Q: The target is a DNA-binding protein of the UPF0278 family from Dyadobacter, possibly just one domain of it: MDQLDSFDRDIHSMTGFIENIENALALLSLDCNADPAVYAELVRNKMDYAGLLEDVKKKREAYIVSRQQNATGKATAATKKEYDRRNKAYLSTRSNYLKPGDN

The starting design is a 91-residue minibinder: MEFFEDMSPEELEEFFEEREEEVIERAERVIRRRRRSGSSSSEDDAIISLLESLISQLREFRREKVYFFLRHGFDPFELLFFFMLVVFAFL

Folding the sequences together gives this model.
């Protein structure tokens, strides 16, 4: 899959999730029995997703610039190293969040 | 088992899918209950539409969530927590 297509798909998906959060917030604002803590958490989630979406857009722009400059360069082993590092970090940080199991 | 750090992306995807199906099932029960109540409110229709949109979006995004985390540092289990909050809000 083309890397630019991958960015565009990710941006589309994140935009859709943000729209769903906005729709949930709108419905909760009409509900006089809505729990304020749930509303506040959804606002926090919206802000977090919006931040991540901006980061993805920045990565996309950086990729476009790099591709234009990459007429003299090529994708590096750092891309694979970055994926390996993120996978390892994800598993480390999730062990405290998810219930651990025995092996 | 006391560790998740040795899970492959494929194993994490399977674990996530199992949790996702549980949350989707609860959301579908809310949808059925609100349809059965006979409520004519546009509010119920909007809640049903939201839940159906979330279910559809989670299923479409399902296989990409682990790779999405690897690409962007996004925690896919926060999506499940968000979905659970919406289901709780509209029980």

Where do they meet?

A: On a mostly helical surface. Binder helix 2 follows target F17, N20 and L27, helix 3 lies by target R9 and D10, and helix 4 covers target I21, A24, L28 and L42. All structures and changes in binding here are computed predictions, not measurements.

Q: The first round edits binder helix 4 with V86I. What happens?

A: It is predicted to be tolerated, with no clear gain. Isoleucine keeps valine's contact with target A24 and, being one carbon larger, also reaches L42. The starting design remains the parent, the best so far, on which the next edits are made.

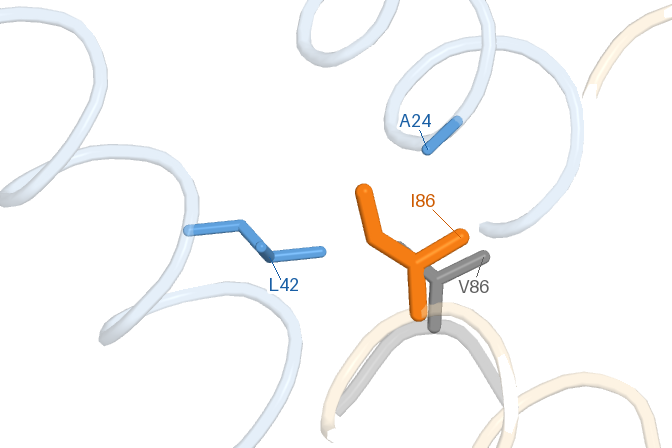
V86I beside target A24 and L42, with the old side chain gray, the new one orange and target residues blue. In every panel, a dashed line is a polar contact in that particular model; the text goes by what most predictions agree on, which may be fewer bonds.

Q: What about E43Y+E64Q+E78R?

A: This is expected to be a stronger binder, and it becomes the parent. In helix 2, Y43 replaces a glancing glutamate, resting against target L27 and L30 and hydrogen-bonding to the L27 backbone. In helix 4, R78 gains a salt bridge to target D48, while Q64 in helix 3 gives up one to target R9. Both gains make chemical sense, but no edit can be credited alone.

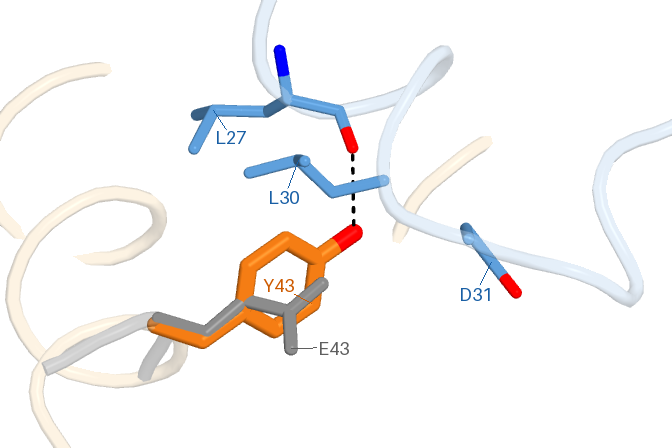
E43Y with target L27, L30 and D31.

Q: And Q57N+F83L?

A: The pair is predicted to be advantageous and is carried forward. The shorter amide in helix 2 keeps its hydrogen bonds to target N20 and the G16 backbone, and now also nestles against G16. Neither residue at binder position 83 holds a consistent contact here. A closer fit may help, though the edits' effects cannot be separated.

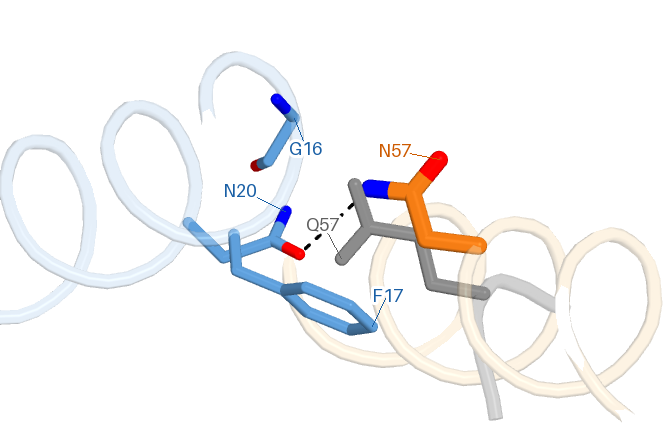
Q57N with target G16, F17 and N20.

Q: How does F82V fare?

A: It is predicted to be advantageous, giving a new parent. In helix 4, the ring touches target I21, L42 and Y49, whereas valine touches I21 and N45. The binder shifts: its F69 meets target M14, its R78 hydrogen-bonds to target N45, and its L79 gains a backbone hydrogen bond with target Y49. Less bulk may let these neighbours settle in.

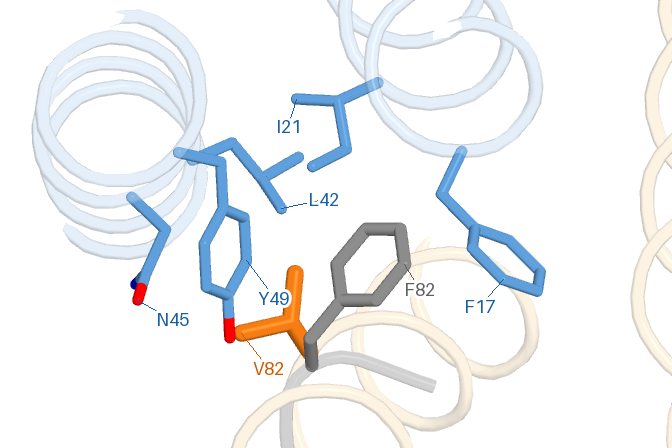
F82V among target F17, I21, L42, N45 and Y49.

Q: What does F3D+V86I do?

A: Predicted binding is about the same, so the parent stays. Binder loop position 3 has no lasting contact either way. The pose moves and I86 adds target I21 to A24 and L42, but the extra contact brings no evident benefit.

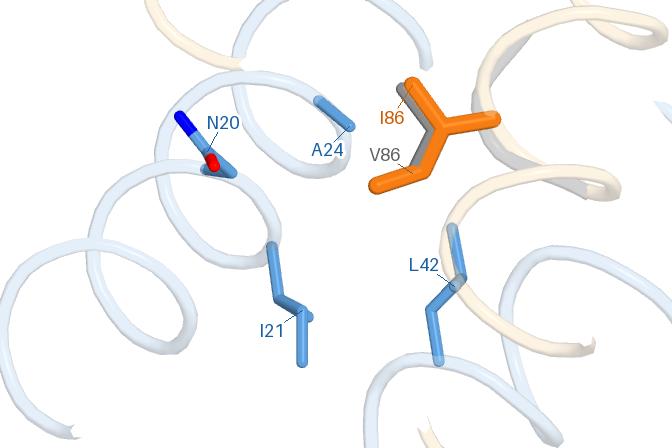
V86I with target N20, I21, A24 and L42, the old binder overlaid on the new pose.

Q: And L79A+V82E?

A: A much weaker binder is expected, and the pair is dropped. In helix 4, A79 keeps target F17 but loses leucine's contacts with Y49. E82 hydrogen-bonds to target Y49, yet puts a charge against nonpolar I21 and L42. Burying a carboxylate and removing leucine's packing could both be costly.

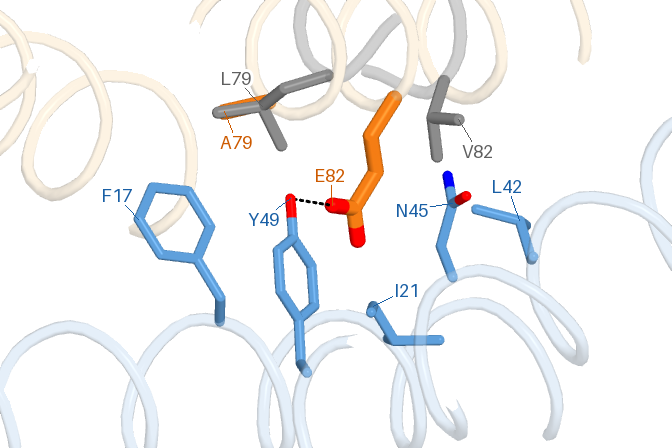
L79A+V82E with target F17, I21, L42, N45 and Y49, poses overlaid.

Q: What comes of A46E+K65L+V86I?

A: The combination is predicted to be severely damaging and is not kept. In helix 2, E46 touches target L30 instead of alanine's partner, L27. In helix 3, L65 reaches target S13 and F17, where lysine has no stable contact. Binder I86 loses target L42, while binder N57 and L79 lose target F17 and Y49, respectively. Since V86I is tolerated in earlier rounds, the other edits are likelier causes.

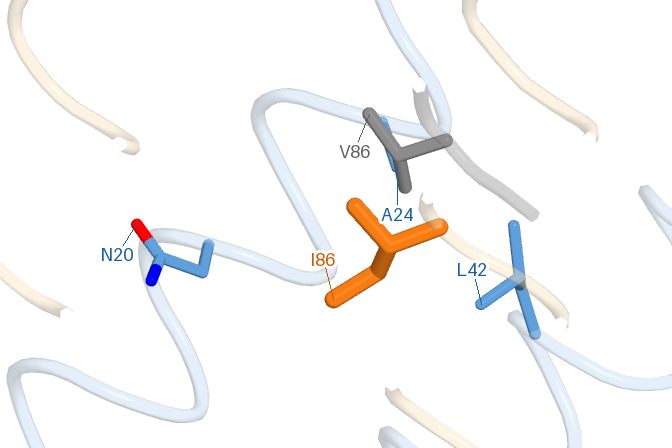
V86I with target N20, A24 and L42, poses overlaid.

Q: How about R36A+K65L+F74E?

A: This is expected to be a weaker binder, so the parent stands. Position 36 in helix 1 stays off the interface, and L65 meets target S13 and M14. The binder's loop residue F74 lies against target Y49 and L52, but glutamate retains only L52. Lost aromatic packing is a plausible cause, although K65L may contribute.

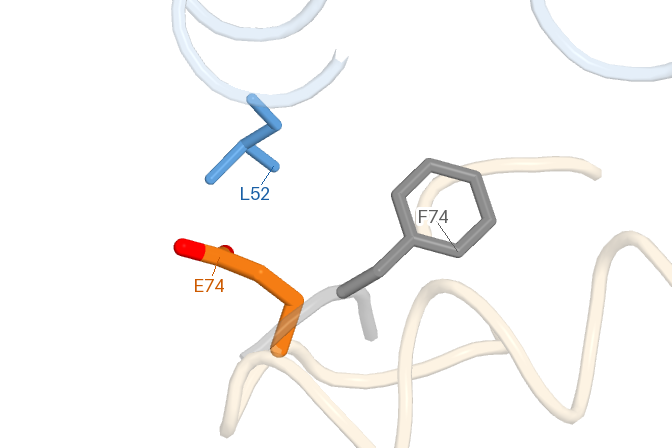
F74E with target L52, poses overlaid.

Q: What is the result of L50Y+L54N?

A: The pair is predicted to be highly damaging and is discarded. In helix 2, Y50 keeps leucine's contacts with target N20, N23, A24 and L27, and both new residues hydrogen-bond to N20. However, the binder moves, losing its S53 hydrogen bond to target N20 and its A46 contact with target L27. The new bonds may come at the expense of the helix's overall fit.

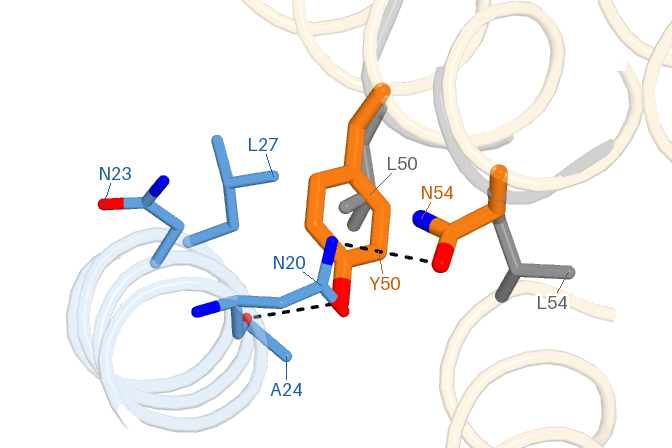
L50Y+L54N with target N20, N23, A24 and L27, poses overlaid.

Q: And S53H+F61Y+F68S?

A: A far weaker binder is expected, and the parent is retained. In the parent, S53 hydrogen-bonds to target N20, F61 rests on target S13, and F68 on target D10. The variant cannot be placed reliably, so its contacts offer no explanation.

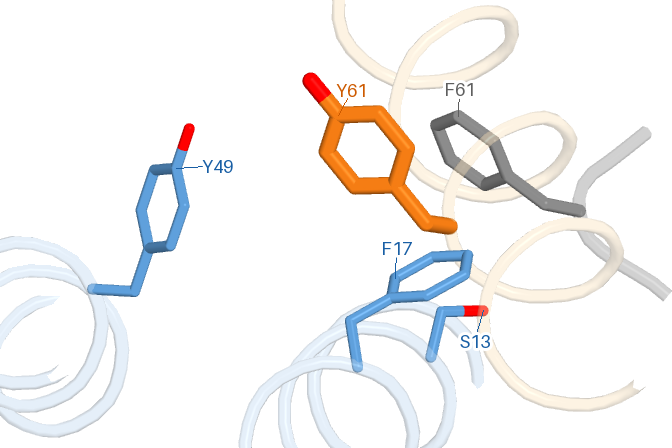
F61Y with target S13, F17 and Y49, the variant overlaid on the parent's pose.

Q: What happens with I47S+L54T+L85K?

A: These edits are predicted to be very damaging and are left behind. In helix 4, K85 forms a salt bridge with target E41 but gives up leucine's contacts with V38 and L42. In helix 2, position 47 still only grazes target L27, and T54 gains a hydrogen bond to target N20. The binder shifts, and its Y43 and S53 lose their hydrogen bonds, so disturbance of helix 2 may matter.

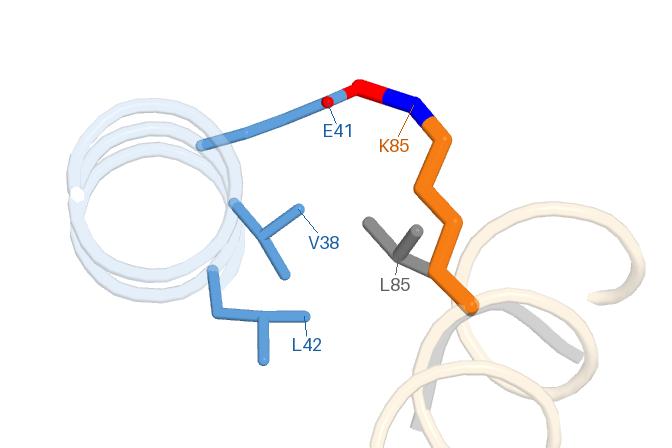
L85K with target V38, E41 and L42.

Q: What does K65R do alone?

A: It is predicted to be tolerated, leaving the parent unchanged. Unlike lysine, arginine forms a salt bridge with target D10 and hydrogen-bonds to target S13 and the R9 backbone. The cost of ordering a flexible side chain and stripping away its water may offset those bonds.

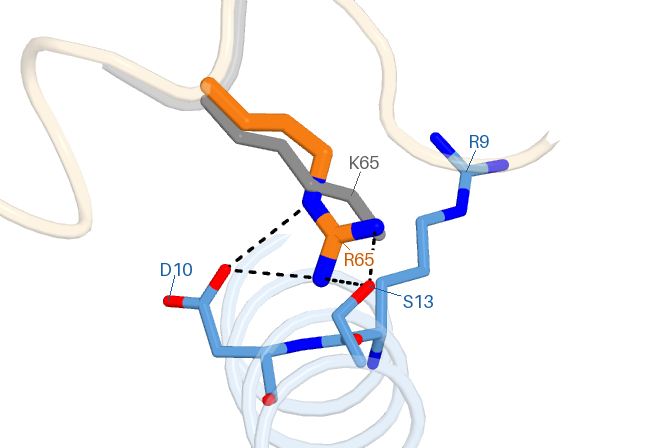
K65R with target R9, D10 and S13.

Q: And I47V+L85R?

A: No clear change in binding is expected, and neither edit is kept. V47 still just brushes target L27. R85 trades leucine's packing against target V38, E41 and L42 for a salt bridge to E41. Position 85 can therefore take a positive charge, suggesting that charge alone does not explain the round containing L85K.

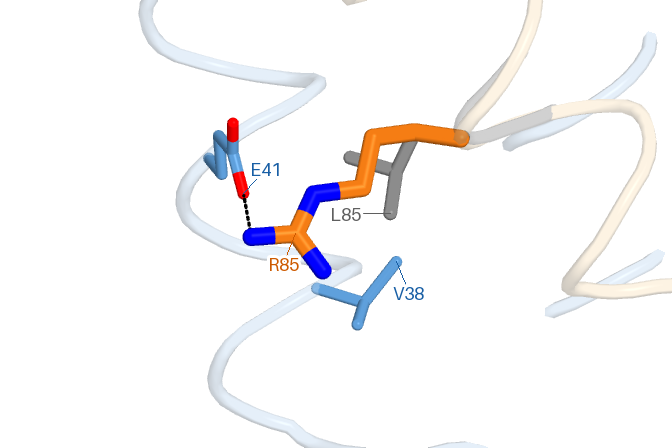
L85R with target V38 and E41, poses overlaid.

Q: How does K65E+F68L turn out?

A: This helix 3 pair is predicted to be tolerated, without replacing the parent. E65 forms a salt bridge with target R9 but sits near negatively charged D10, so attraction and repulsion may cancel. L68 loses the ring's contact with target D10 and only skims S6, suggesting that ring is dispensable.

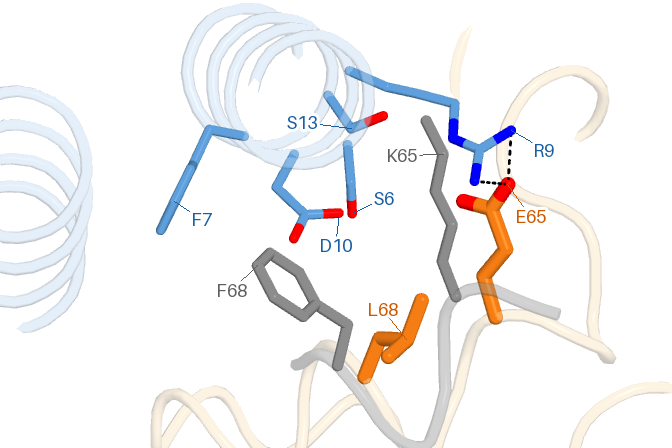
K65E+F68L with target S6, F7, R9, D10 and S13.

Q: What about F61D+L83M?

A: Binding is expected to roughly match the parent, which stays. The pose shifts, and loop residue D61 leaves target S13 for a faint contact with R9. In helix 4, M83 keeps target F17 and adds N20 and I21. The effects could offset each other, or both could be small.

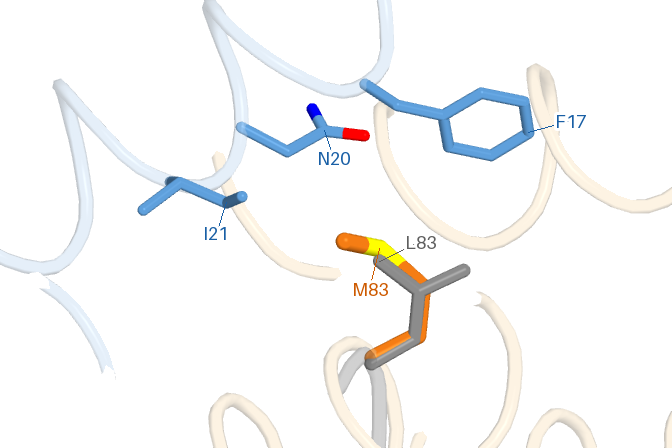
L83M with target F17, N20 and I21, poses overlaid.

Q: And F69Y?

A: It is predicted to be damaging and is not adopted. Phenylalanine in helix 3 rests against target M14, while tyrosine finds no stable partner. The binder moves, and its S53 and R78 lose hydrogen bonds to target N20 and N45, though its R71 gains a backbone bond with target K59. The added hydroxyl may suit the nonpolar methionine contact poorly.

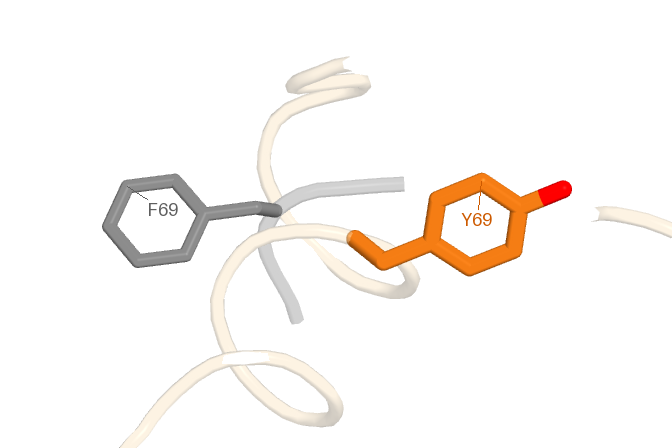
F69Y with poses overlaid and no target residue near enough to draw.

Q: What does L54F give?

A: The edit is predicted to be tolerated, and the parent holds. Leucine in helix 2 only grazes target N20, whereas phenylalanine lies against F17 and N20. There seems to be room for a ring, but little reward for it.

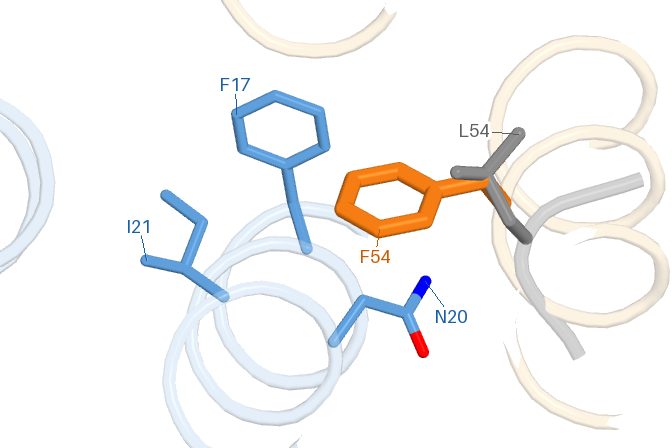
L54F with target F17, N20 and I21.

Q: Which design is best overall?

A: The one carrying E43Y+Q57N+E64Q+E78R+F82V+F83L, which is expected to be a much stronger binder than the start: MEFFEDMSPEELEEFFEEREEEVIERAERVIRRRRRSGSSSSYDDAIISLLESLISNLREFRRQKVYFFLRHGFDPFRLLFVLMLVVFAFL

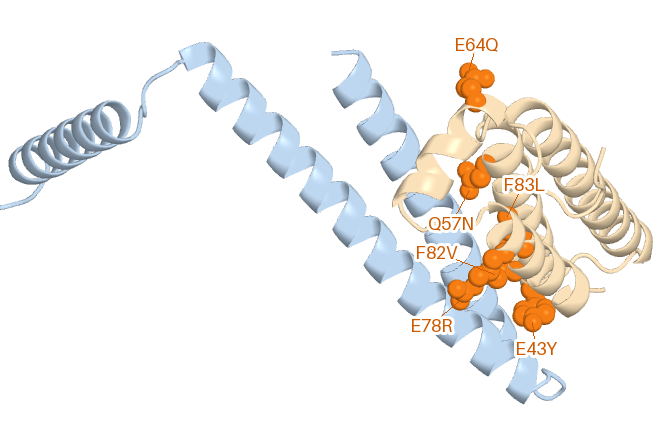
The final complex, with the target pale blue, the binder pale orange and side chains that differ from the start as orange spheres.

Q: What does this target want from a binder?

A: Along binder helix 2, the predictions favor an aromatic Y43 against target L27 and L30, a nonpolar L50 over target A24 and L27, and small polar S53 and N57 bonding to target N20. Binder F69 and F74 supply nonpolar rings for target M14 and for Y49 and L52, respectively.

In helix 4, they favor a compact V82 by target I21, a positive R78 opposite target D48, and hydrophobic L79, V86 and F90. Of these preferences, only valine over phenylalanine at 82 and phenylalanine over tyrosine at 69 are isolated by single edits. The rest are inferred from contacts and combined edits.

The predictions argue against a hydroxyl at 69 and, less certainly, against acids at binder positions 46, 74 and 82, extra bulk at 50 and 53, or trimming 79. They favor side chains that let the whole interface fit together, since added contacts alone often bring no predicted gain.